# Shaping a nanobody against Msp_1203

The target is Msp_1203, a UPF0146 family protein from the Methanobacteriaceae, and the sequence used here may be just one domain of it. The site consists mostly of loops, with contributions from helix and strand.

Target sequence: MSKVWENFSEYIINNYQDSKKIIEVGVGKITEPSDILKKHLPNTTINLVDIYPCNSDVIKDDITNPTDKIYEDADLIYSIRPPEELQPDILKLSDKYNSDVIIKPLFTEEINFNFQQRLKLVNYKRMAFYIMKRE

Starting nanobody (VHH): QVQLVESGGGVVQPGRSLRLSCAASGFISSIIRMGWYRQAPGKQRELVARIRVSSGPTNYADSVKGRFTISRDNSKNTMYLQMNSLKPEDTAVYYCAASRTRMTLDPMLYWGQGTQVTVSS

The predicted pose of the binder on its target:
């Protein structure tokens, strides 16, 4: 397992340890974070969502027209390397379902500047990602 | 903007029961977690029990497991701590606390004034 994905998952595990539901959006080819979360958070529902699922464990859904059942009561929605044009839709999911958000871009400058004020940059164990906490 | 008021404290003999109440008011729709904490004289404040508003109890201190039960009545916006088989070691000021965040490592944001529980013969 990559150290980056171990550290990313560790941050989520430590901060969301009593969560009911966590959603990964835009799963793509990177499966290490969800595998680690499932192992360490056995009482948390982990839903993996993509418009083009790569395997049977991933739920097909278009986040621009979301299926309520997938996202309702989510404590956290996270996305790894989402394109800038999809980031507004990820934030809209948080607005609609009242969940926290984590966005892990490949490079920190790959965040949509129009939404940067809603997100806080986190540096954790040599990696950076953005978080939006609901209040 | 959230107010928490505890009640139900008092003086009781060992082995007896008490039920603490915490009434919440203000902008309570934002509250995700609530809990009971206690502080004995000369000691640090410690977690007693924690509850998620939407789903139920999440944590109990080892010293109270099996004796104390945290619960919440959604219709009254009131949290309870049922304290059975009380021991002198349970003597403390008990505080109601609440948080708006899902992040479990974040500190509690709102605190009540506390209610005294004294267990002595």
């Amino acid at each position: 397992m990559s150290k980056v994905w171990e550290n990313f998952s560790e941050y989520i595990i430590n901060n969301y340890q009593d969560s009911k539901k966590i959603i990964e959006v835009g799963v793509g080819k990177i499966t290490e974070p969800s595998d680690i979360l499932k192992k360490h958070l056995p009482n948390t529902t982990i839903n993996l969502v993509d418009i083009y699922p790569c395997n049977s464990d991933v739920i097909k859904d278009d986040i621009t027209n979301p299926t309520d059942k997938i996202y309702e009561d989510a404590d956290l929605i996270y996305s790894i390397r989402p394109p800038e044009e999809l980031q507004p839709d990820i934030l809209k999911l948080s607005d609609k379902y009242n969940s926290d958000v984590i966005i892990k871009p490949l490079f920190t400058e790959e965040i949509n500047f129009n939404f940067q004020q809603r997100l806080k940059l986190v540096n954790y164990k040599r990696m950076a990602f953005y978080i939006m906490k609901r209040e | 903007q959230v107010q928490l008021v505890e009640s139900g404290g008092g003086v009781v003999q060992p082995g007896r029961s008490l039920r603490l109440s915490c009434a919440a008011s203000g902008f309570i729709s934002s509250i995700i977690r609530m809990g009971w904490y206690r502080q004995a004289p000369g000691k640090q404040r410690e977690l007693v029990a924690r509850i998620r508003v939407s789903s139920g109890p999440t944590n109990y201190a080892d010293s109270v497991k099996g004796r104390f039960t945290i619960s919440r009545d959604n219709s009254k916006n009131t949290m309870y701590l049922q304290m059975n088989s009380l021991k002198p070691e349970d003597t403390a000021v008990y505080y109601c606390a609440a948080s708006r965040t899902r992040m479990t490592l974040d500190p509690m944001l709102y605190w009540g004034q506390g209610t005294q529980v004294t267990v002595s013969s």

Numbering runs sequentially along each chain, without an antibody scheme. All structures and effects here come from computation, not from experiment.

The starting binder meets the site through its CDR2 and CDR3 loops. Each trial makes one or more replacements in the incumbent, the best design so far, and these carry forward only if the variant outranks it.

## The CDR3 tip and CDR2

Q: What comes of changing binder methionine 103 to glycine and threonine 104 to serine? Met103 lies against the target's Tyr11, Asn15, Tyr16, Ile131 and Lys133. Thr104 hydrogen-bonds to target Gln17 and the backbone of Asn14 and Asn15, and touches Asp18.

A: Predicted affinity is lower, and the variant has no reliable modelled placement. Smaller side chains may cost packing, but neither replacement can be blamed alone.

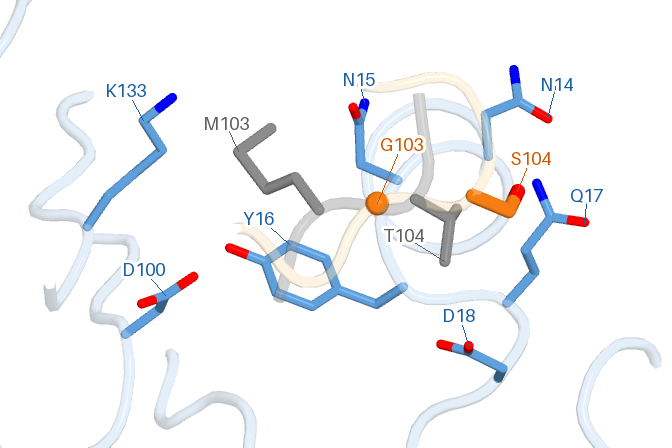
Methionine 103 to glycine and threonine 104 to serine on the earlier pose, with old side chains gray, new ones orange, and target residues including Asn15, Tyr16 and Gln17 blue. Throughout, dashed lines are the polar contacts of just the one model drawn; the description keeps to bonds found in a majority of the models.

Q: How about binder arginine 52 to lysine? Arg52 forms salt bridges with the target's Asp18 and Asp75.

A: This is predicted to weaken binding, and the binder's position becomes uncertain. Lysine keeps the positive charge, so the shape and hydrogen-bonding geometry of the side chain probably matter here.

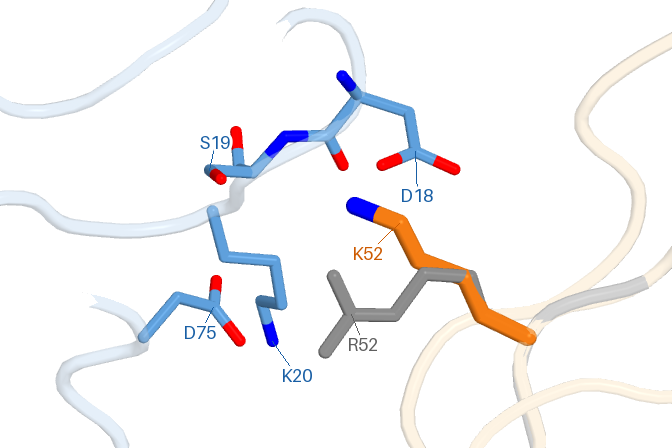
Arginine 52 to lysine, overlaid on the earlier pose beside target Asp18 and Asp75.

Q: What does binder threonine 104 to isoleucine do? Thr104 runs along target residues Asn14 to Asp18, making hydrogen bonds through both side chain and backbone.

A: Predicted affinity is much higher, and Ile104 enters the incumbent. The hydrogen bonds to target Asn14 and Gln17 go, but the backbone bond to Asn15 stays, and the side chain rests against Asn15, Gln17 and Asp18. Isoleucine branches like threonine, so it plausibly preserves the loop's shape while covering more surface. Even polar residues offer carbon atoms to pack against.

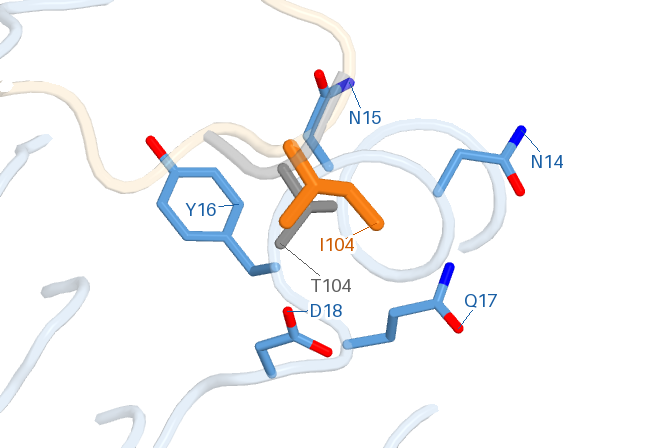
Threonine 104 to isoleucine, with target Asn15, Gln17 and Asp18.

Q: What follows from binder serine 55 to glycine, methionine 103 to glycine and leucine 105 to asparagine? Ser55 now has no lasting contact, Met103 covers the patch around target Tyr16 and Ile131, and Leu105 leans on target Asn14 and Asn15.

A: The set is predicted to strengthen binding, and all three carry forward. Asn105 hydrogen-bonds to target Asn15 and the Asn14 backbone, Gly103 only grazes the surface, and Gly55 holds no steady contact. Elsewhere, binder Arg33 and Pro57 engage target Asp18 as binder Thr58 leaves it, and binder Arg102 loses its salt bridge to target Asp100. The new polar contacts may outweigh the lost packing, though no single replacement can take the credit.

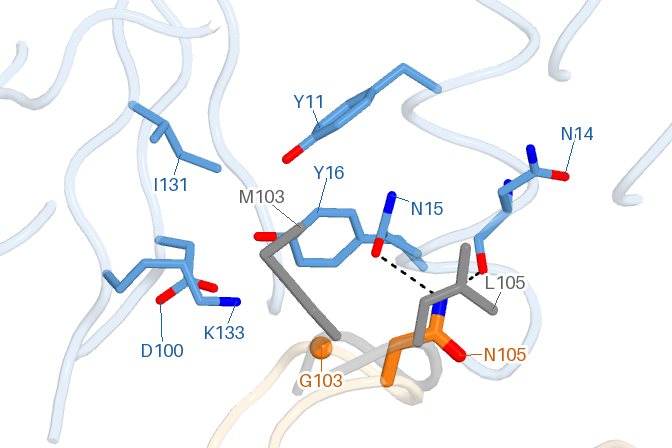
Methionine 103 to glycine and leucine 105 to asparagine, with target Asn14, Asn15 and Tyr16.

## Around target Asp18 and the Tyr16 patch

Q: How does the binder fare with arginine 33 to tyrosine and arginine 52 to threonine? Both arginines pair with target Asp18, and Arg52 also with Asp75.

A: Predicted affinity is far lower, with no dependable model of the complex. Removing both partners of Asp18 at once is a likely cause.

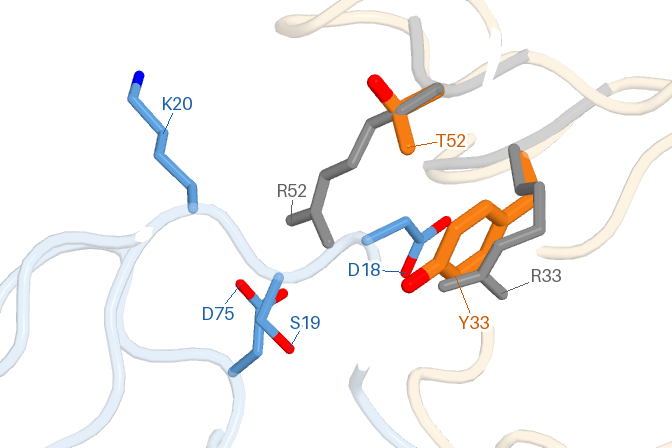
Arginine 33 to tyrosine and arginine 52 to threonine on the earlier pose, near target Asp18 and Asp75.

Q: What about binder arginine 52 to serine, threonine 101 to valine and glycine 103 to leucine? Arg52 bridges target Asp18 and Asp75, while Thr101 brushes target Arg134 and Gly103 skims the Tyr16 patch.

A: The combination is predicted to be very harmful, and its contacts cannot be read reliably. Serine may be too short to reach the aspartates, although this trial does not isolate it.

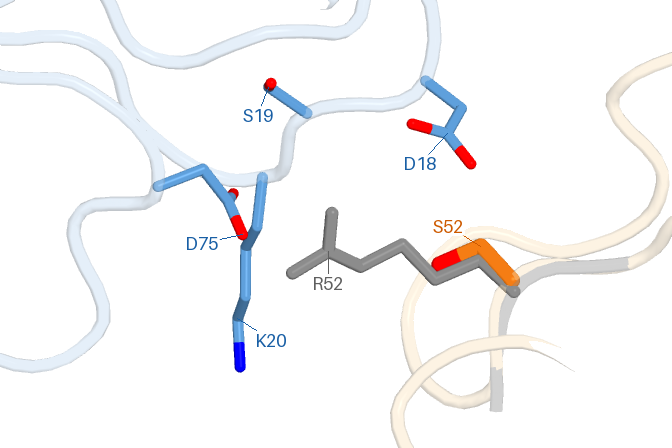
Arginine 52 to serine on the earlier pose, facing target Asp18 and Asp75.

Q: What happens with binder glycine 103 to methionine alone? Gly103 makes only glancing contact with target Asn15, Tyr16, Asp100 and Lys133.

A: Predicted affinity is about unchanged, so the incumbent keeps glycine. Methionine spreads over target Tyr11, Asn15, Tyr16, Ile131 and Lys133, while binder Asn105 loses its hydrogen bond to Asn15. The gain and loss may cancel, or filling this patch may simply be worth little.

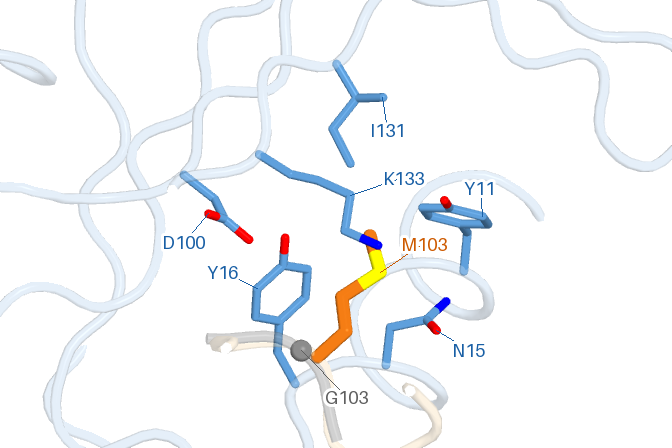
Glycine 103 to methionine, with target Tyr11, Tyr16 and Ile131.

Q: Where do binder arginine 33 to glutamine and serine 54 to valine lead? Arg33 forms a salt bridge with target Asp18, and Ser54 just reaches target Lys20.

A: They are predicted to weaken binding greatly, leaving no trustworthy pose. The lost charge pair could be responsible, as could a greasy side chain in a polar spot.

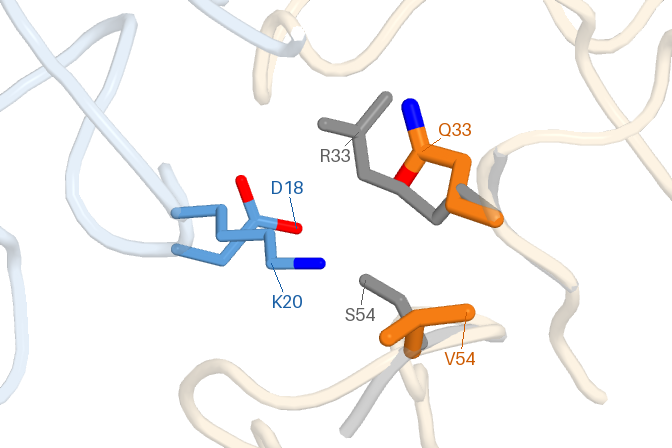
Arginine 33 to glutamine and serine 54 to valine on the earlier pose, with target Asp18 and Lys20.

Q: What is the effect of binder arginine 52 to glutamine with glycine 103 to leucine? Arg52 pairs with target Asp18 and Asp75 and bonds to the Asp18 backbone, while Gly103 hardly meets the Tyr16 patch.

A: The pair is predicted to be helpful, and both join the incumbent. Gln52 rests on target Asp18 and hydrogen-bonds to Asp75, and Leu103 covers target Asn15, Tyr16, Ile131 and Lys133. Binder Arg50 takes over the Asp18 salt bridge from binder Arg33 and also bonds to target Gln17. That handover may explain why position 52 can give up its charge, though the two replacements are not tested separately.

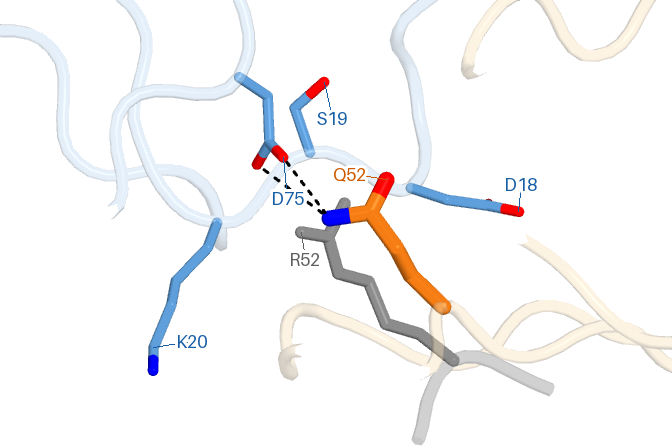
Arginine 52 to glutamine, with target Asp18 and Asp75.

## CDR3 against the target helix

Q: How does binder isoleucine 104 to histidine turn out? Ile104 lies across target Asn14, Asn15, Gln17 and Asp18, with a backbone hydrogen bond to Asn15.

A: Predicted affinity is much lower, and no convincing arrangement emerges. A flat, polar ring probably fits poorly where a branched aliphatic side chain sits well.

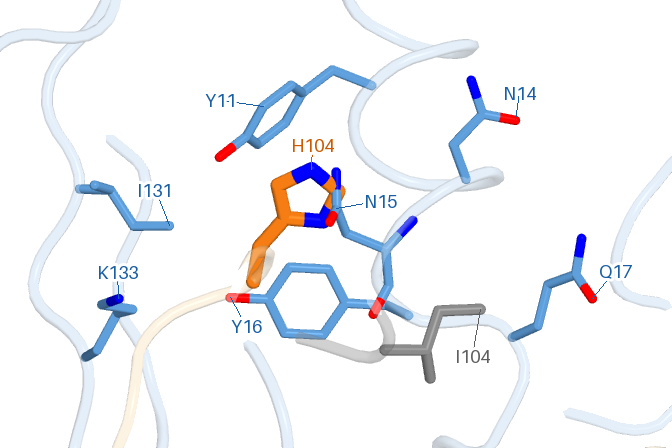
Isoleucine 104 to histidine on the earlier pose, beside target Asn14, Asn15 and Gln17.

Q: What does binder leucine 103 to phenylalanine bring? Leu103 contacts target Asn15, Tyr16, Ile131 and Lys133.

A: It is predicted to be harmless but no real gain, so leucine stays. The ring keeps those contacts and reaches target Tyr11, while binder Arg102 adds a bond to the target's Asp75 backbone. The patch appears to accept extra bulk without rewarding it.

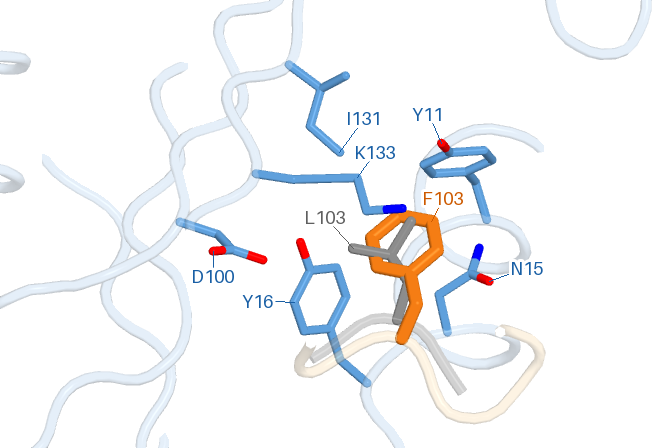
Leucine 103 to phenylalanine, with target Tyr11, Tyr16 and Ile131.

Q: And binder leucine 103 to methionine, starting from the same contacts around target Tyr16?

A: Predicted affinity hardly moves, and the incumbent stands. Methionine also reaches target Tyr11, while binder Arg100 loses its salt bridge to target Glu135. The exact hydrophobic side chain at 103 seems to matter little.

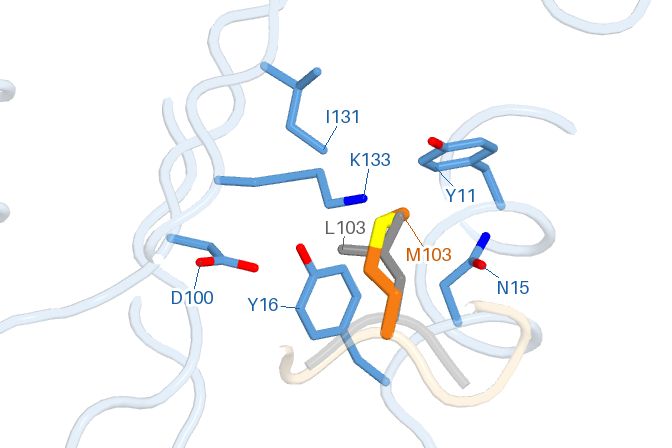
Leucine 103 to methionine, with target Tyr11, Tyr16 and Lys133.

## Target Asp75, Asp100 and the C-terminal tail

Q: What results from binder glycine 55 to glutamate, threonine 101 to alanine and aspartate 106 to threonine? Gly55 grazes target Asp18 and Lys20, Thr101 sits against target Glu135, and Asp106 pairs with target Lys133.

A: Together they are predicted to weaken binding sharply, and the pose is unresolved. Plausible costs include the lost salt bridge and a new negative charge near Asp18.

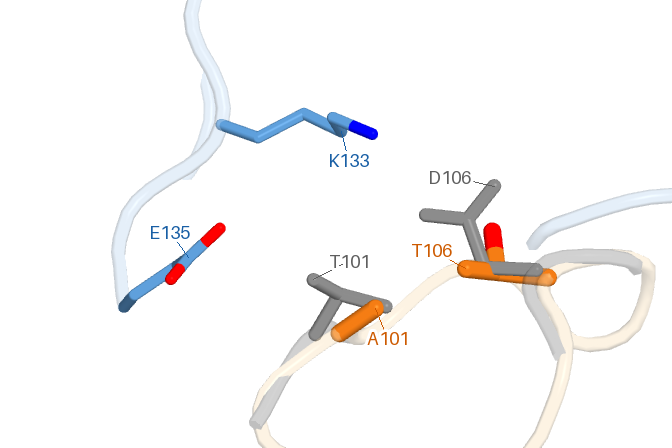
Threonine 101 to alanine and aspartate 106 to threonine on the earlier pose, with target Lys133 and Glu135.

Q: What about binder arginine 102 to leucine? Arg102 forms salt bridges with target Asp75 and Asp100, lies against Tyr16 and hydrogen-bonds to the Asn98 backbone.

A: This single replacement is predicted to be very harmful, and the binder cannot be placed with confidence. Leucine offers neither charge nor side-chain hydrogen bonds, so it probably leaves the target's acidic groups without a partner.

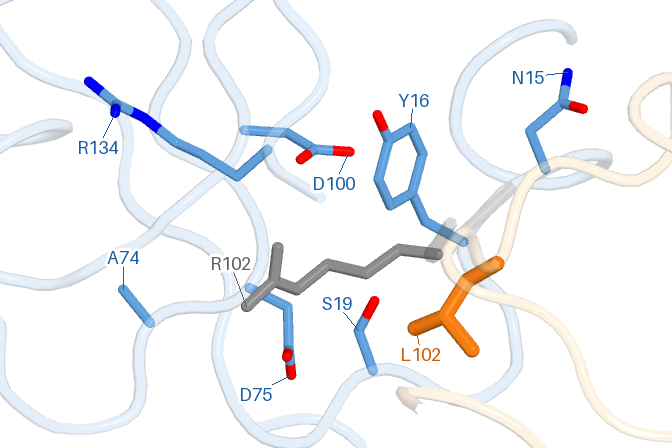
Arginine 102 to leucine on the earlier pose, among target Tyr16, Asp75 and Asp100.

Q: How do binder isoleucine 32 to aspartate, serine 54 to lysine and aspartate 106 to tyrosine perform? Ile32 brushes target Arg134 and Glu135, Ser54 skims target Lys20 and Asp75, and Asp106 pairs with target Lys133.

A: Predicted affinity is far lower, without a reliable structure to inspect. Lys133 again loses its acidic partner, and the new charges might be repelled by Glu135 and Lys20, but these effects cannot be separated.

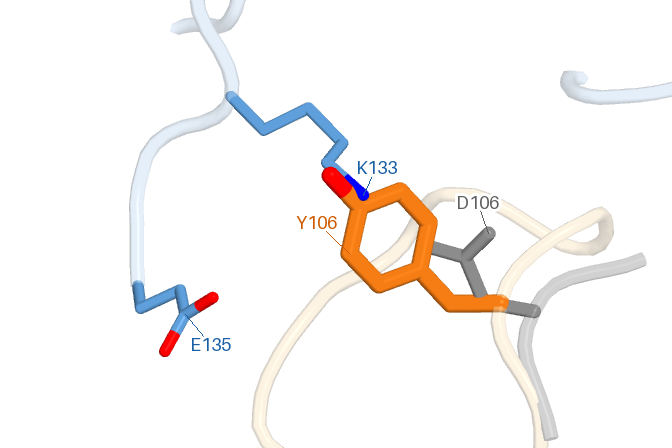
Aspartate 106 to tyrosine on the earlier pose, near target Lys133 and Glu135.

Q: What happens with binder glycine 56 to threonine, threonine 101 to lysine and arginine 102 to lysine? Gly56 lightly touches target Asp18, Ser19 and Lys20, Thr101 meets target Glu135, and Arg102 bridges target Asp75 and Asp100.

A: The set is predicted to weaken binding severely, and its placement is unclear. Lysine may fail to reproduce arginine's broad fan of hydrogen bonds at 102, though either other replacement could contribute.

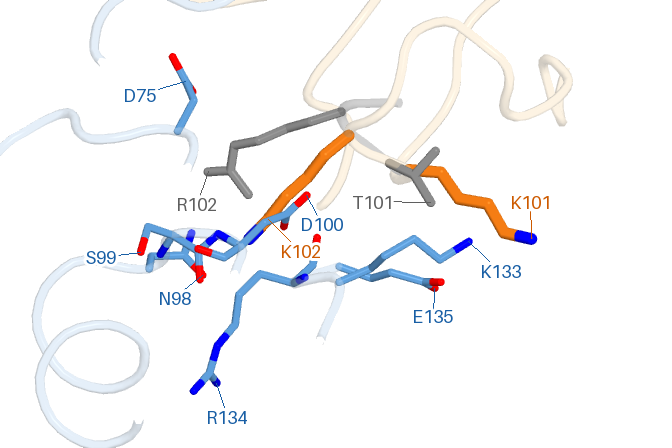
Threonine 101 to lysine and arginine 102 to lysine on the earlier pose, with target Asp75, Asp100 and Glu135.

Q: What do binder arginine 100 to phenylalanine and asparagine 105 to tyrosine do? Arg100 pairs with target Glu135, and Asn105 hydrogen-bonds to target Asn15 and the Asn14 backbone.

A: They are predicted to be strongly harmful, yielding no credible pose. Bulky rings probably suit one or both of these polar contacts poorly.

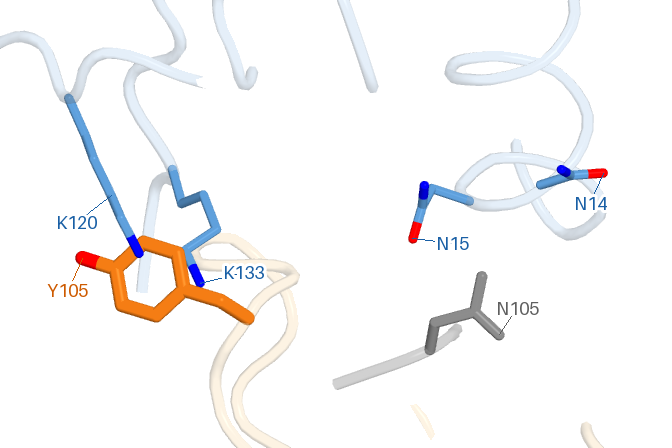
Asparagine 105 to tyrosine on the earlier pose, beside target Asn14 and Asn15.

Q: What comes of binder glutamine 52 to histidine, arginine 102 to glutamine and leucine 103 to tyrosine? Gln52 meets target Asp18 and Asp75, Arg102 bridges target Asp75 and Asp100, and Leu103 covers the Tyr16 patch.

A: Predicted affinity is much lower. His52 still bonds to target Asp75, and Tyr103 adds hydrogen bonds to target Tyr11 and Asn15. Gln102 keeps the bond to the target's Asn98 backbone but forms no salt bridges. Binder Arg50 also loses its bond to target Gln17, and binder Arg100 its pairing with target Glu135. The missing charge at 102 is a reasonable suspect, given the leucine result, but it is not isolated here.

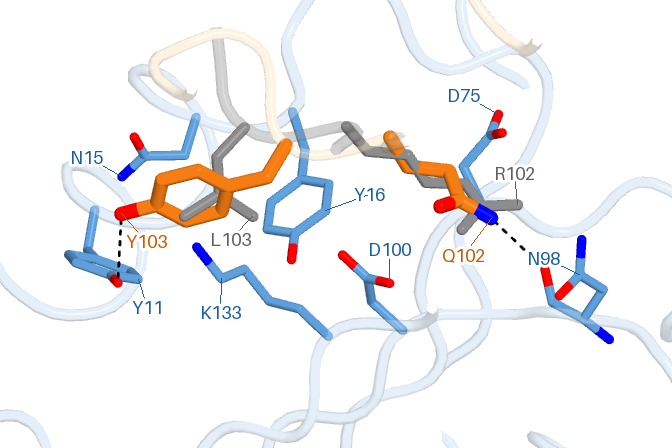
Arginine 102 to glutamine and leucine 103 to tyrosine, with target Tyr11, Asn15, Asp75 and Asp100.

## The whole interface

The best design of the series carries Gln52, Gly55, Leu103, Ile104 and Asn105 in place of the starting residues. Its predicted affinity is far higher than the start's, and its interface is modelled with confidence.

Best design: QVQLVESGGGVVQPGRSLRLSCAASGFISSIIRMGWYRQAPGKQRELVARIQVSGGPTNYADSVKGRFTISRDNSKNTMYLQMNSLKPEDTAVYYCAASRTRLINDPMLYWGQGTQVTVSS

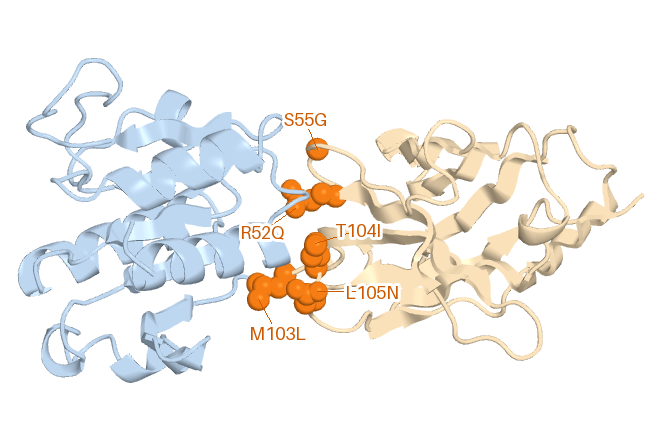
The whole complex, with the target pale blue, the binder pale orange and side chains that differ from the start as orange spheres.

The predictions favor a binder anchored by CDR3, with the clearest evidence at positions 102 and 104. Position 102 is best left as arginine, facing target Asp75 and Asp100. Position 104 prefers isoleucine to threonine or histidine, combining packing with a backbone hydrogen bond to target Asn15. Position 103 is permissive: leucine, methionine and phenylalanine rank alike, and glycine matches methionine in an earlier incumbent.

The remaining preferences rest mostly on combined replacements and are less certain. They favor binder Asn105 against the target helix, binder Asp106 opposite target Lys133, and binder Arg100 opposite target Glu135. In CDR2, they favor glutamine or arginine at 52 to reach target Asp75, with a binder arginine available for target Asp18.

The changes to avoid, according to the predictions, are stripping these charged target residues of their partners, shortening binder position 52 to serine or threonine, and assuming that lysine can stand in for arginine.